Q: What chemical problem does this site on ferrous iron transport protein A from Ignisphaera aggregans pose?

A: It is mostly beta strand, with hydrophobic and polar groups side by side. A binder has to cover the greasy parts while replacing the hydrogen bonds to water that it displaces.

Q: The target sequence is: MASNSSIATLESLARNTKFKIKDIIAGHGLKQRLLQMGFVPGTEGFVVNNTGGHVVVYIRNSQVGISKGIAKKIYVEIV

The starting nanobody is: QVQLQESGGGLVQAGGSLRLSCAASGSNFRIINMGWYRQAPGKQRELLASILDNGNTNYADSVKDRFTISRDNAKNTVYLQINSLKPEDTAVYYCNSIVRLSGDRLGNYWGQGTQVTVSS

Modelled complex:
Amino acid sequence: MASNSSIATLESLARNTKFKIKDIIAGHGLKQRLLQMGFVPGTEGFVVNNTGGHVVVYIRNSQVGISKGIAKKIYVEIV
Amino acid sequence: QVQLQESGGGLVQAGGSLRLSCAASGSNFRIINMGWYRQAPGKQRELLASILDNGNTNYADSVKDRFTISRDNAKNTVYLQINSLKPEDTAVYYCNSIVRLSGDRLGNYWGQGTQVTVSS
């Protein structure tokens, strides 16, 4: 069932979906690492690929890969 | 660990061509995505072309009719053919790769860059 199109996990997004980072729900160490990688609330990006055990996104002028498990902890608004 | 090594840069006259190579080496990794970027002095790094493990490619509009990305899976090598070069193509060209390591761990790696200089 599709969400109300406002908030979703990054892991749930299909290829070419544009998003804005809203929150990261993770332990302090992982959250800090994700912030350093560019997953900062307010940052926009889009999904490059989400067909394996990983998600590739385009954010801050580069393609970045994260595991499916980590992508489940990143909450985004579909834009 | 994975290491990326670019080659093929150099000085070339306008209108000429170069073929850049990026070889990935290491143990226990699988390439998910490889891409070519460039950065000229004082400018932001820009993505030029990328190729996914399923073979799909993407190109920046500014280069899509002059640049071609390709891959040799047997050699873990990606190439960027850059044709009809112009002075504004002068930059350091970087290879980037996203790889799967052991388990669910992913790595994001950059090469050291190769200089391309286009003279008029």

How should I read the results?

A: Every structure and binding outcome here comes from computational prediction, not measurement. Residues are numbered sequentially along each chain, not by an antibody scheme. Each variant makes swaps in the current lead, initially the starting nanobody.

Q: Binder N56, in CDR2, has no steady target contact. Would N56L be a step backward?

A: Yes, predicted binding worsens, so N56 stays. The variant has no reliable placement on the target, and with no contact to lose at this position, the cause is unclear.

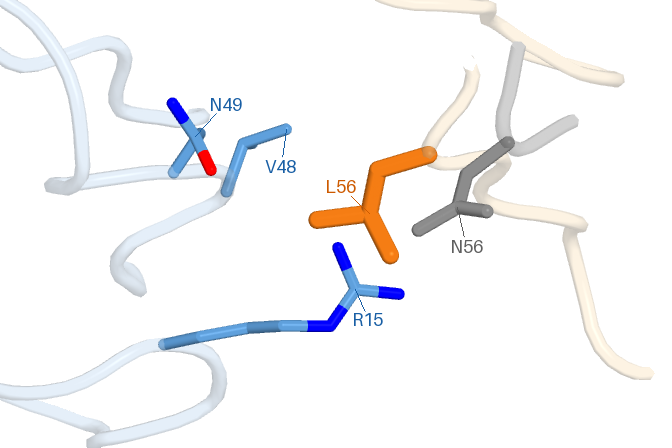
N56L is shown with the old side chain in gray, the new in orange, and target R15, V48 and N49 in blue. Dashes in these pictures mark polar contacts in a single prediction; a bond that most other predictions lack is treated as absent in the text.

Q: Binder N96, in CDR3, grazes target Q63. Is N96S a gain or a loss for binding?

A: Seemingly a gain in the model, and it becomes the current lead. S96 has no steady target contact, and binder L52 loses its packing against target N49. The contacts do not explain the improvement.

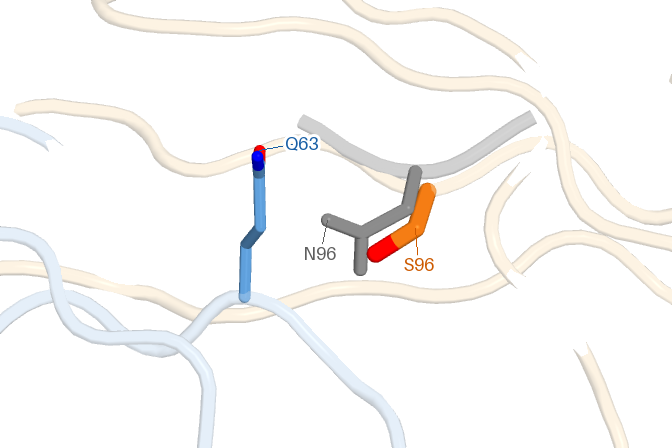
N96S is shown with target Q63.

Q: Binder I98, in CDR3, rests against target V56, Q63, V64 and G65. In the model, does I98N tighten or loosen the complex?

A: It loosens the modelled complex greatly, so I98 stays. No dependable pose emerges. A polar amide is probably a poor replacement for hydrocarbon against this valine-rich patch.

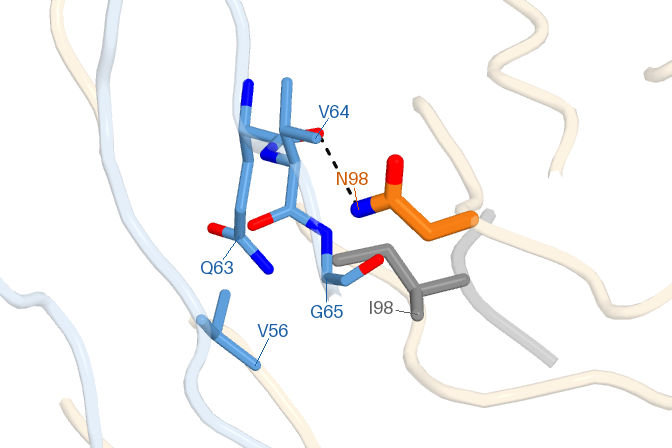
I98N is shown with target V56, Q63, V64 and G65.

Q: Binder R100, in CDR3, hydrogen-bonds to target H54 and the backbone of target G52. What is the expected outcome of R100I?

A: Probably unchanged binding, and the current lead keeps R100. Isoleucine only brushes target H54, which suggests that the arginine's hydrogen bonds bring little net benefit, perhaps because water competes for them.

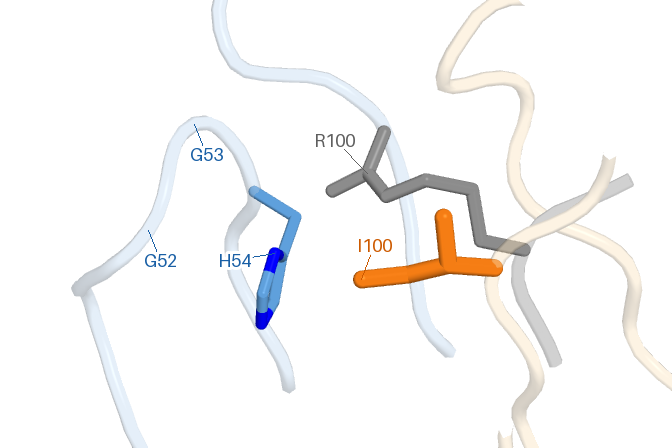
R100I is shown with target G52, G53 and H54.

Q: Binder L101, in CDR3, makes no lasting target contact. How is L101Y expected to compare with the current lead?

A: Predicted binding is likely improved, and the swap is carried forward. Y101 makes no lasting contact either, so no direct interaction accounts for the gain.

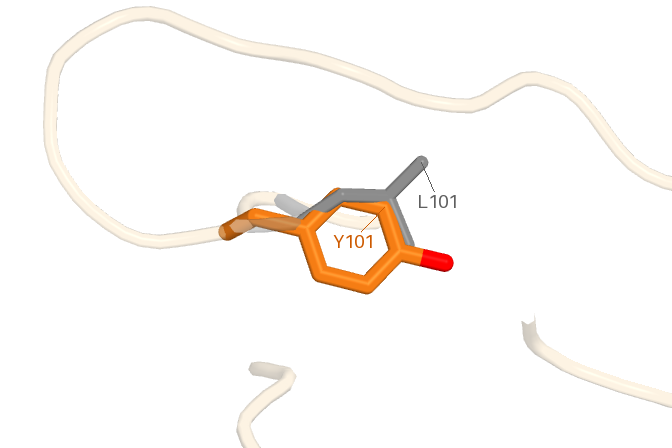
L101Y is shown with no target residue close enough to draw.

Q: Binder D104, in CDR3, lightly touches target S67. Is D104T an improvement or a regression?

A: A predicted regression, so D104 stays. Threonine keeps the same faint contact. Losing the negative charge may matter, but the contacts do not show why.

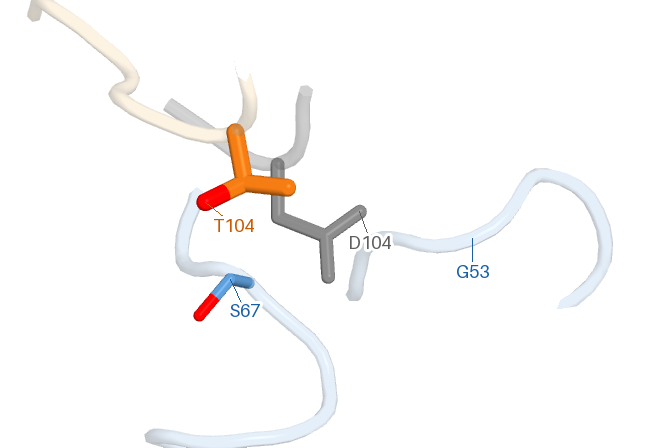
D104T is shown with target G53 and S67.

Q: Binder L106, in CDR3, lies against target H54, G65 and I66. Would L106W be a step backward?

A: Yes, predicted binding worsens sharply, and the swap is dropped. The variant cannot be placed with confidence. The large indole ring probably does not fit where leucine sits.

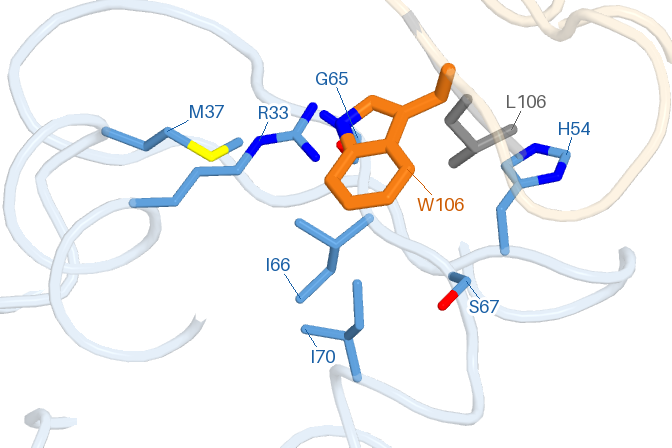
L106W is shown with target residues including H54, G65, I66 and S67.

Q: Binder L52, in CDR2, now has no steady target contact. Is L52M a gain or a loss?

A: Seemingly a gain in predicted binding, and it joins the current lead. M52 packs against target N49, restoring a contact this position has in the starting design. Methionine's longer, flexible chain probably reaches it more easily.

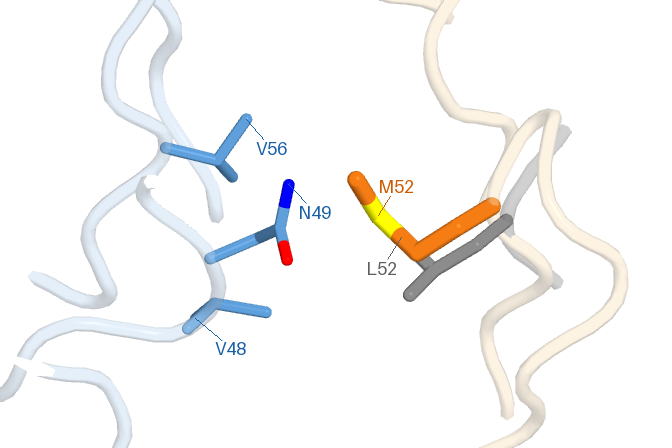
L52M is shown with target V48, N49 and V56.

Q: Binder I98 now sits against target V56, V64 and G65. Does I98V tighten or loosen the modelled complex?

A: It loosens the modelled complex, so isoleucine remains. V98 packs only against target G65. Valine is still hydrophobic but has one carbon fewer, apparently leaving it short of the target's valines.

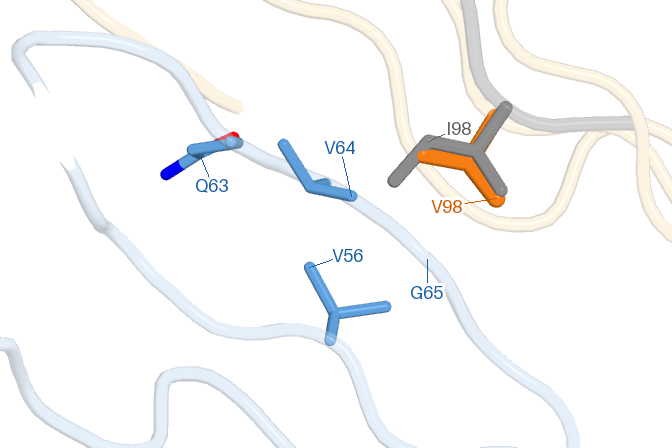
I98V is shown with target V56, Q63, V64 and G65.

Q: Binder S50, in CDR2, hydrogen-bonds to target Q63, and binder N108, in CDR3, to the backbone of target G65. Binder L106 covers target H54, G65 and I66. What is the expected outcome of S50Q+L106T+N108Y?

A: Probably much diminished binding, and none of the swaps is kept. The prediction gives no trustworthy pose. Enlarging the hydrogen-bonding residues and shrinking a hydrophobic one could each hurt, so no single swap can be blamed.

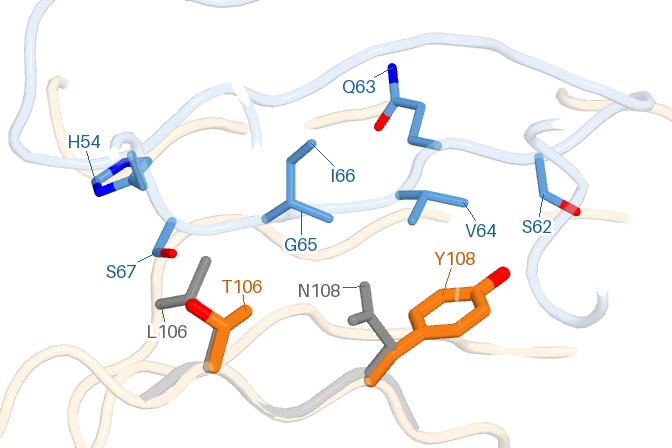
N108Y and L106T are laid onto the earlier design's pose, near target H54, G65, I66 and S67.

Q: Binder N56 has no steady partner, D104 skims target S67, and binder L106 meets target H54, G65 and I66. How does N56D+D104E+L106I compare with the current lead?

A: Predicted binding is likely improved, and all three swaps go forward. D56 just reaches target R15, while E104 still skims target S67. I106 keeps leucine's contacts and adds target S67, and binder N108 gains packing against target G65. A snugger fit and attraction between aspartate and arginine are both plausible, but their contributions cannot be separated.

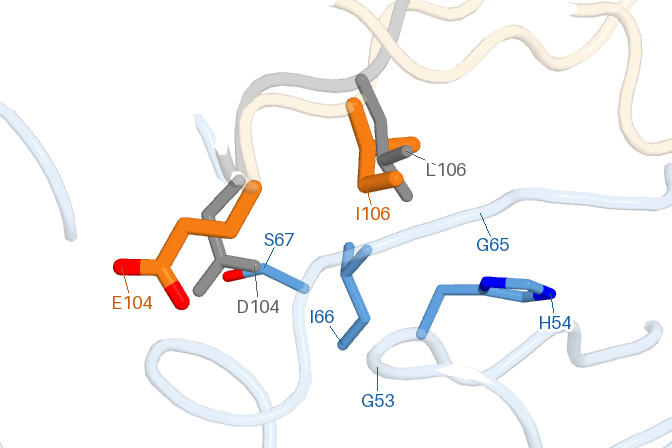
L106I and D104E are shown with target G53, H54, G65, I66 and S67.

Q: Binder S50 hydrogen-bonds to target Q63. Is S50N an improvement or a regression?

A: A regression in the prediction, so serine stays. N50 loses the bond and only grazes target Q63. The larger amide probably cannot match the geometry of the small hydroxyl.

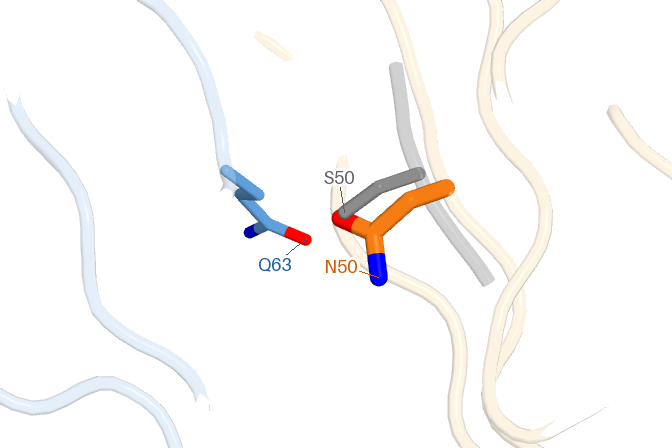
S50N is shown with target Q63.

Q: Binder N108 packs against target G65 and hydrogen-bonds to its backbone. Would N108S be a step backward?

A: Yes, a large one for predicted binding, and N108 is retained. Serine holds no steady contact, probably because it is too short. Binder R45 also loses its hydrogen bond to target S62, and binder I106 its packing against target H54, suggesting that N108 helps seat the wider interface.

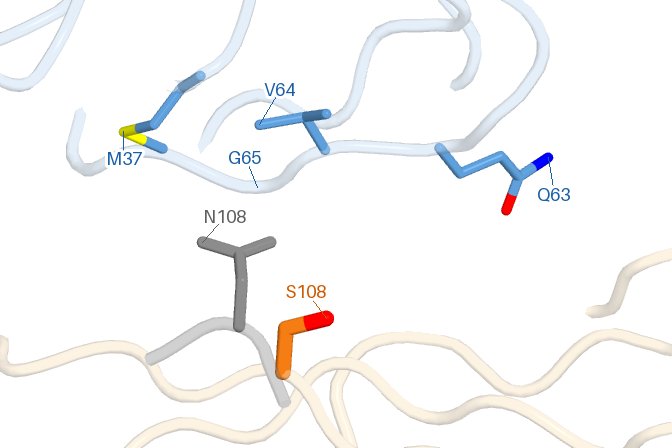
N108S is shown with target M37, Q63, V64 and G65.

Q: Binder I32, in CDR1, leans on target H54. Binder I106 covers target H54, G65, I66 and S67, and binder N108 bonds to target G65. Is I32Y+I106W+N108T a gain or a loss?

A: Seemingly a heavy loss in the model, so the current lead stands. No reliable pose is found. Tryptophan at binder position 106 is already unfavorable alone and may suffice to explain this, though the other swaps could contribute.

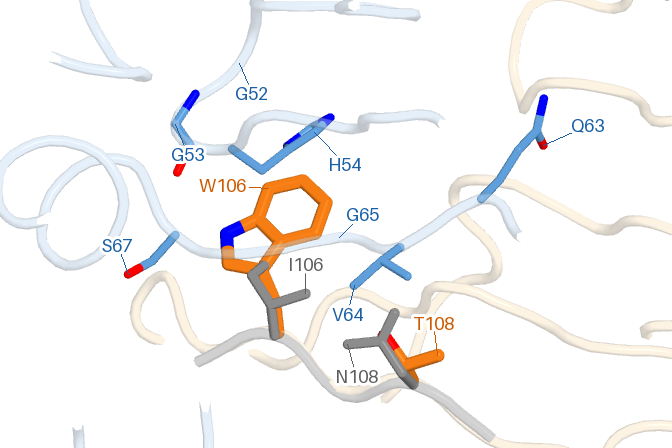
I106W and N108T are laid onto the earlier design's pose, near target H54, V64, G65 and S67.

Q: Given binder N108's bond to the backbone of target G65, does N108Q tighten or loosen the complex?

A: It loosens the computed complex greatly and is not kept. Q108 bonds to the backbone of target Q63 instead. The extra methylene apparently carries the amide to a different spot on the strand, where its bond is no substitute.

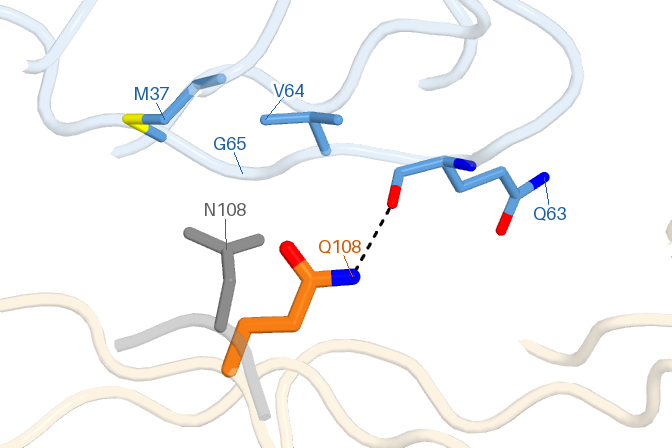
N108Q is shown with target M37, Q63, V64 and G65.

Q: Binder S50 and N108 bond to target Q63 and G65 respectively, and binder I98 contacts target V56, Q63, V64 and G65. What is expected of S50T+I98R+N108G?

A: Binding is expected to be far weaker, and the variant is set aside. It has no convincing placement. Putting a charge on the hydrophobic patch and removing the amide are both plausible causes, but neither is isolated here.

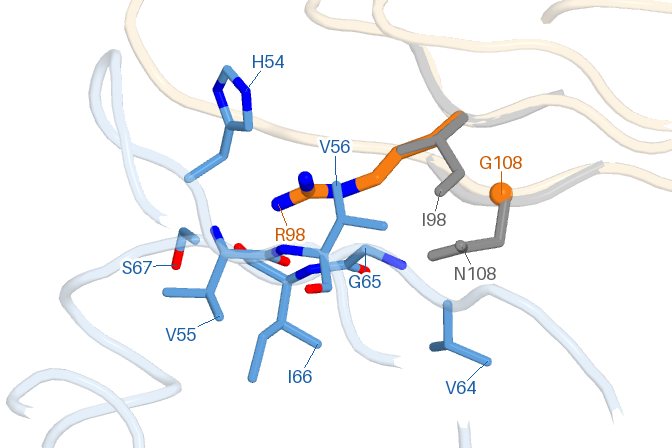
I98R and N108G are laid onto the earlier design's pose, near target V56, V64 and G65.

Q: Which design comes out best overall?

A: The one carrying L52M+N56D+N96S+L101Y+D104E+L106I. It is predicted to bind far better than the start, with a confidently modelled interface.

Its sequence is: QVQLQESGGGLVQAGGSLRLSCAASGSNFRIINMGWYRQAPGKQRELLASIMDNGDTNYADSVKDRFTISRDNAKNTVYLQINSLKPEDTAVYYCSSIVRYSGERIGNYWGQGTQVTVSS

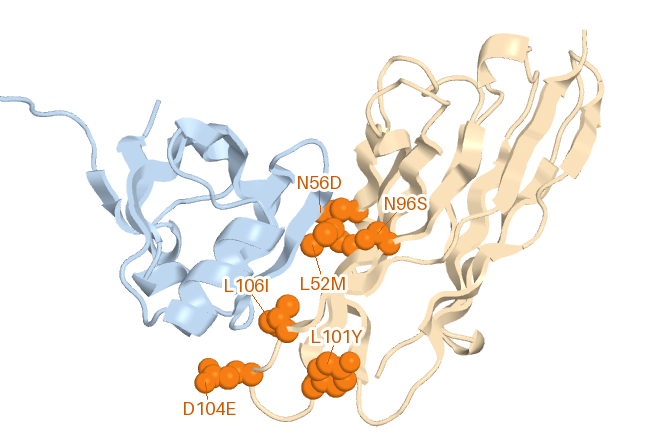
The whole final complex shows the target in pale blue, the binder in pale orange, and side chains changed from the start as orange spheres.

Q: What does this target want from a binder?

A: The predictions favor a close fit along the target strand from S62 to S67. That means isoleucine at binder position 98 to reach target V56 and V64, asparagine at binder 108 to bond to the backbone of target G65, and a medium aliphatic side chain at binder 106. They also favor a small hydroxyl at binder 50 for target Q63, and methionine at binder 52 for target N49.

Binder I32 and N33, with framework residues Y37, R45, L47 and W110, complete the modelled interface, though none is varied alone. Binder S96 and Y101 are favored for reasons the contacts leave open, and acidic residues at binder 56 and 104 are compatible with the best result.

The predictions disfavor a shorter or polar side chain at binder 98, tryptophan at 106, asparagine at 50, and either shortening or lengthening 108. On this surface, similar chemistry appears to be insufficient without the matching length and shape.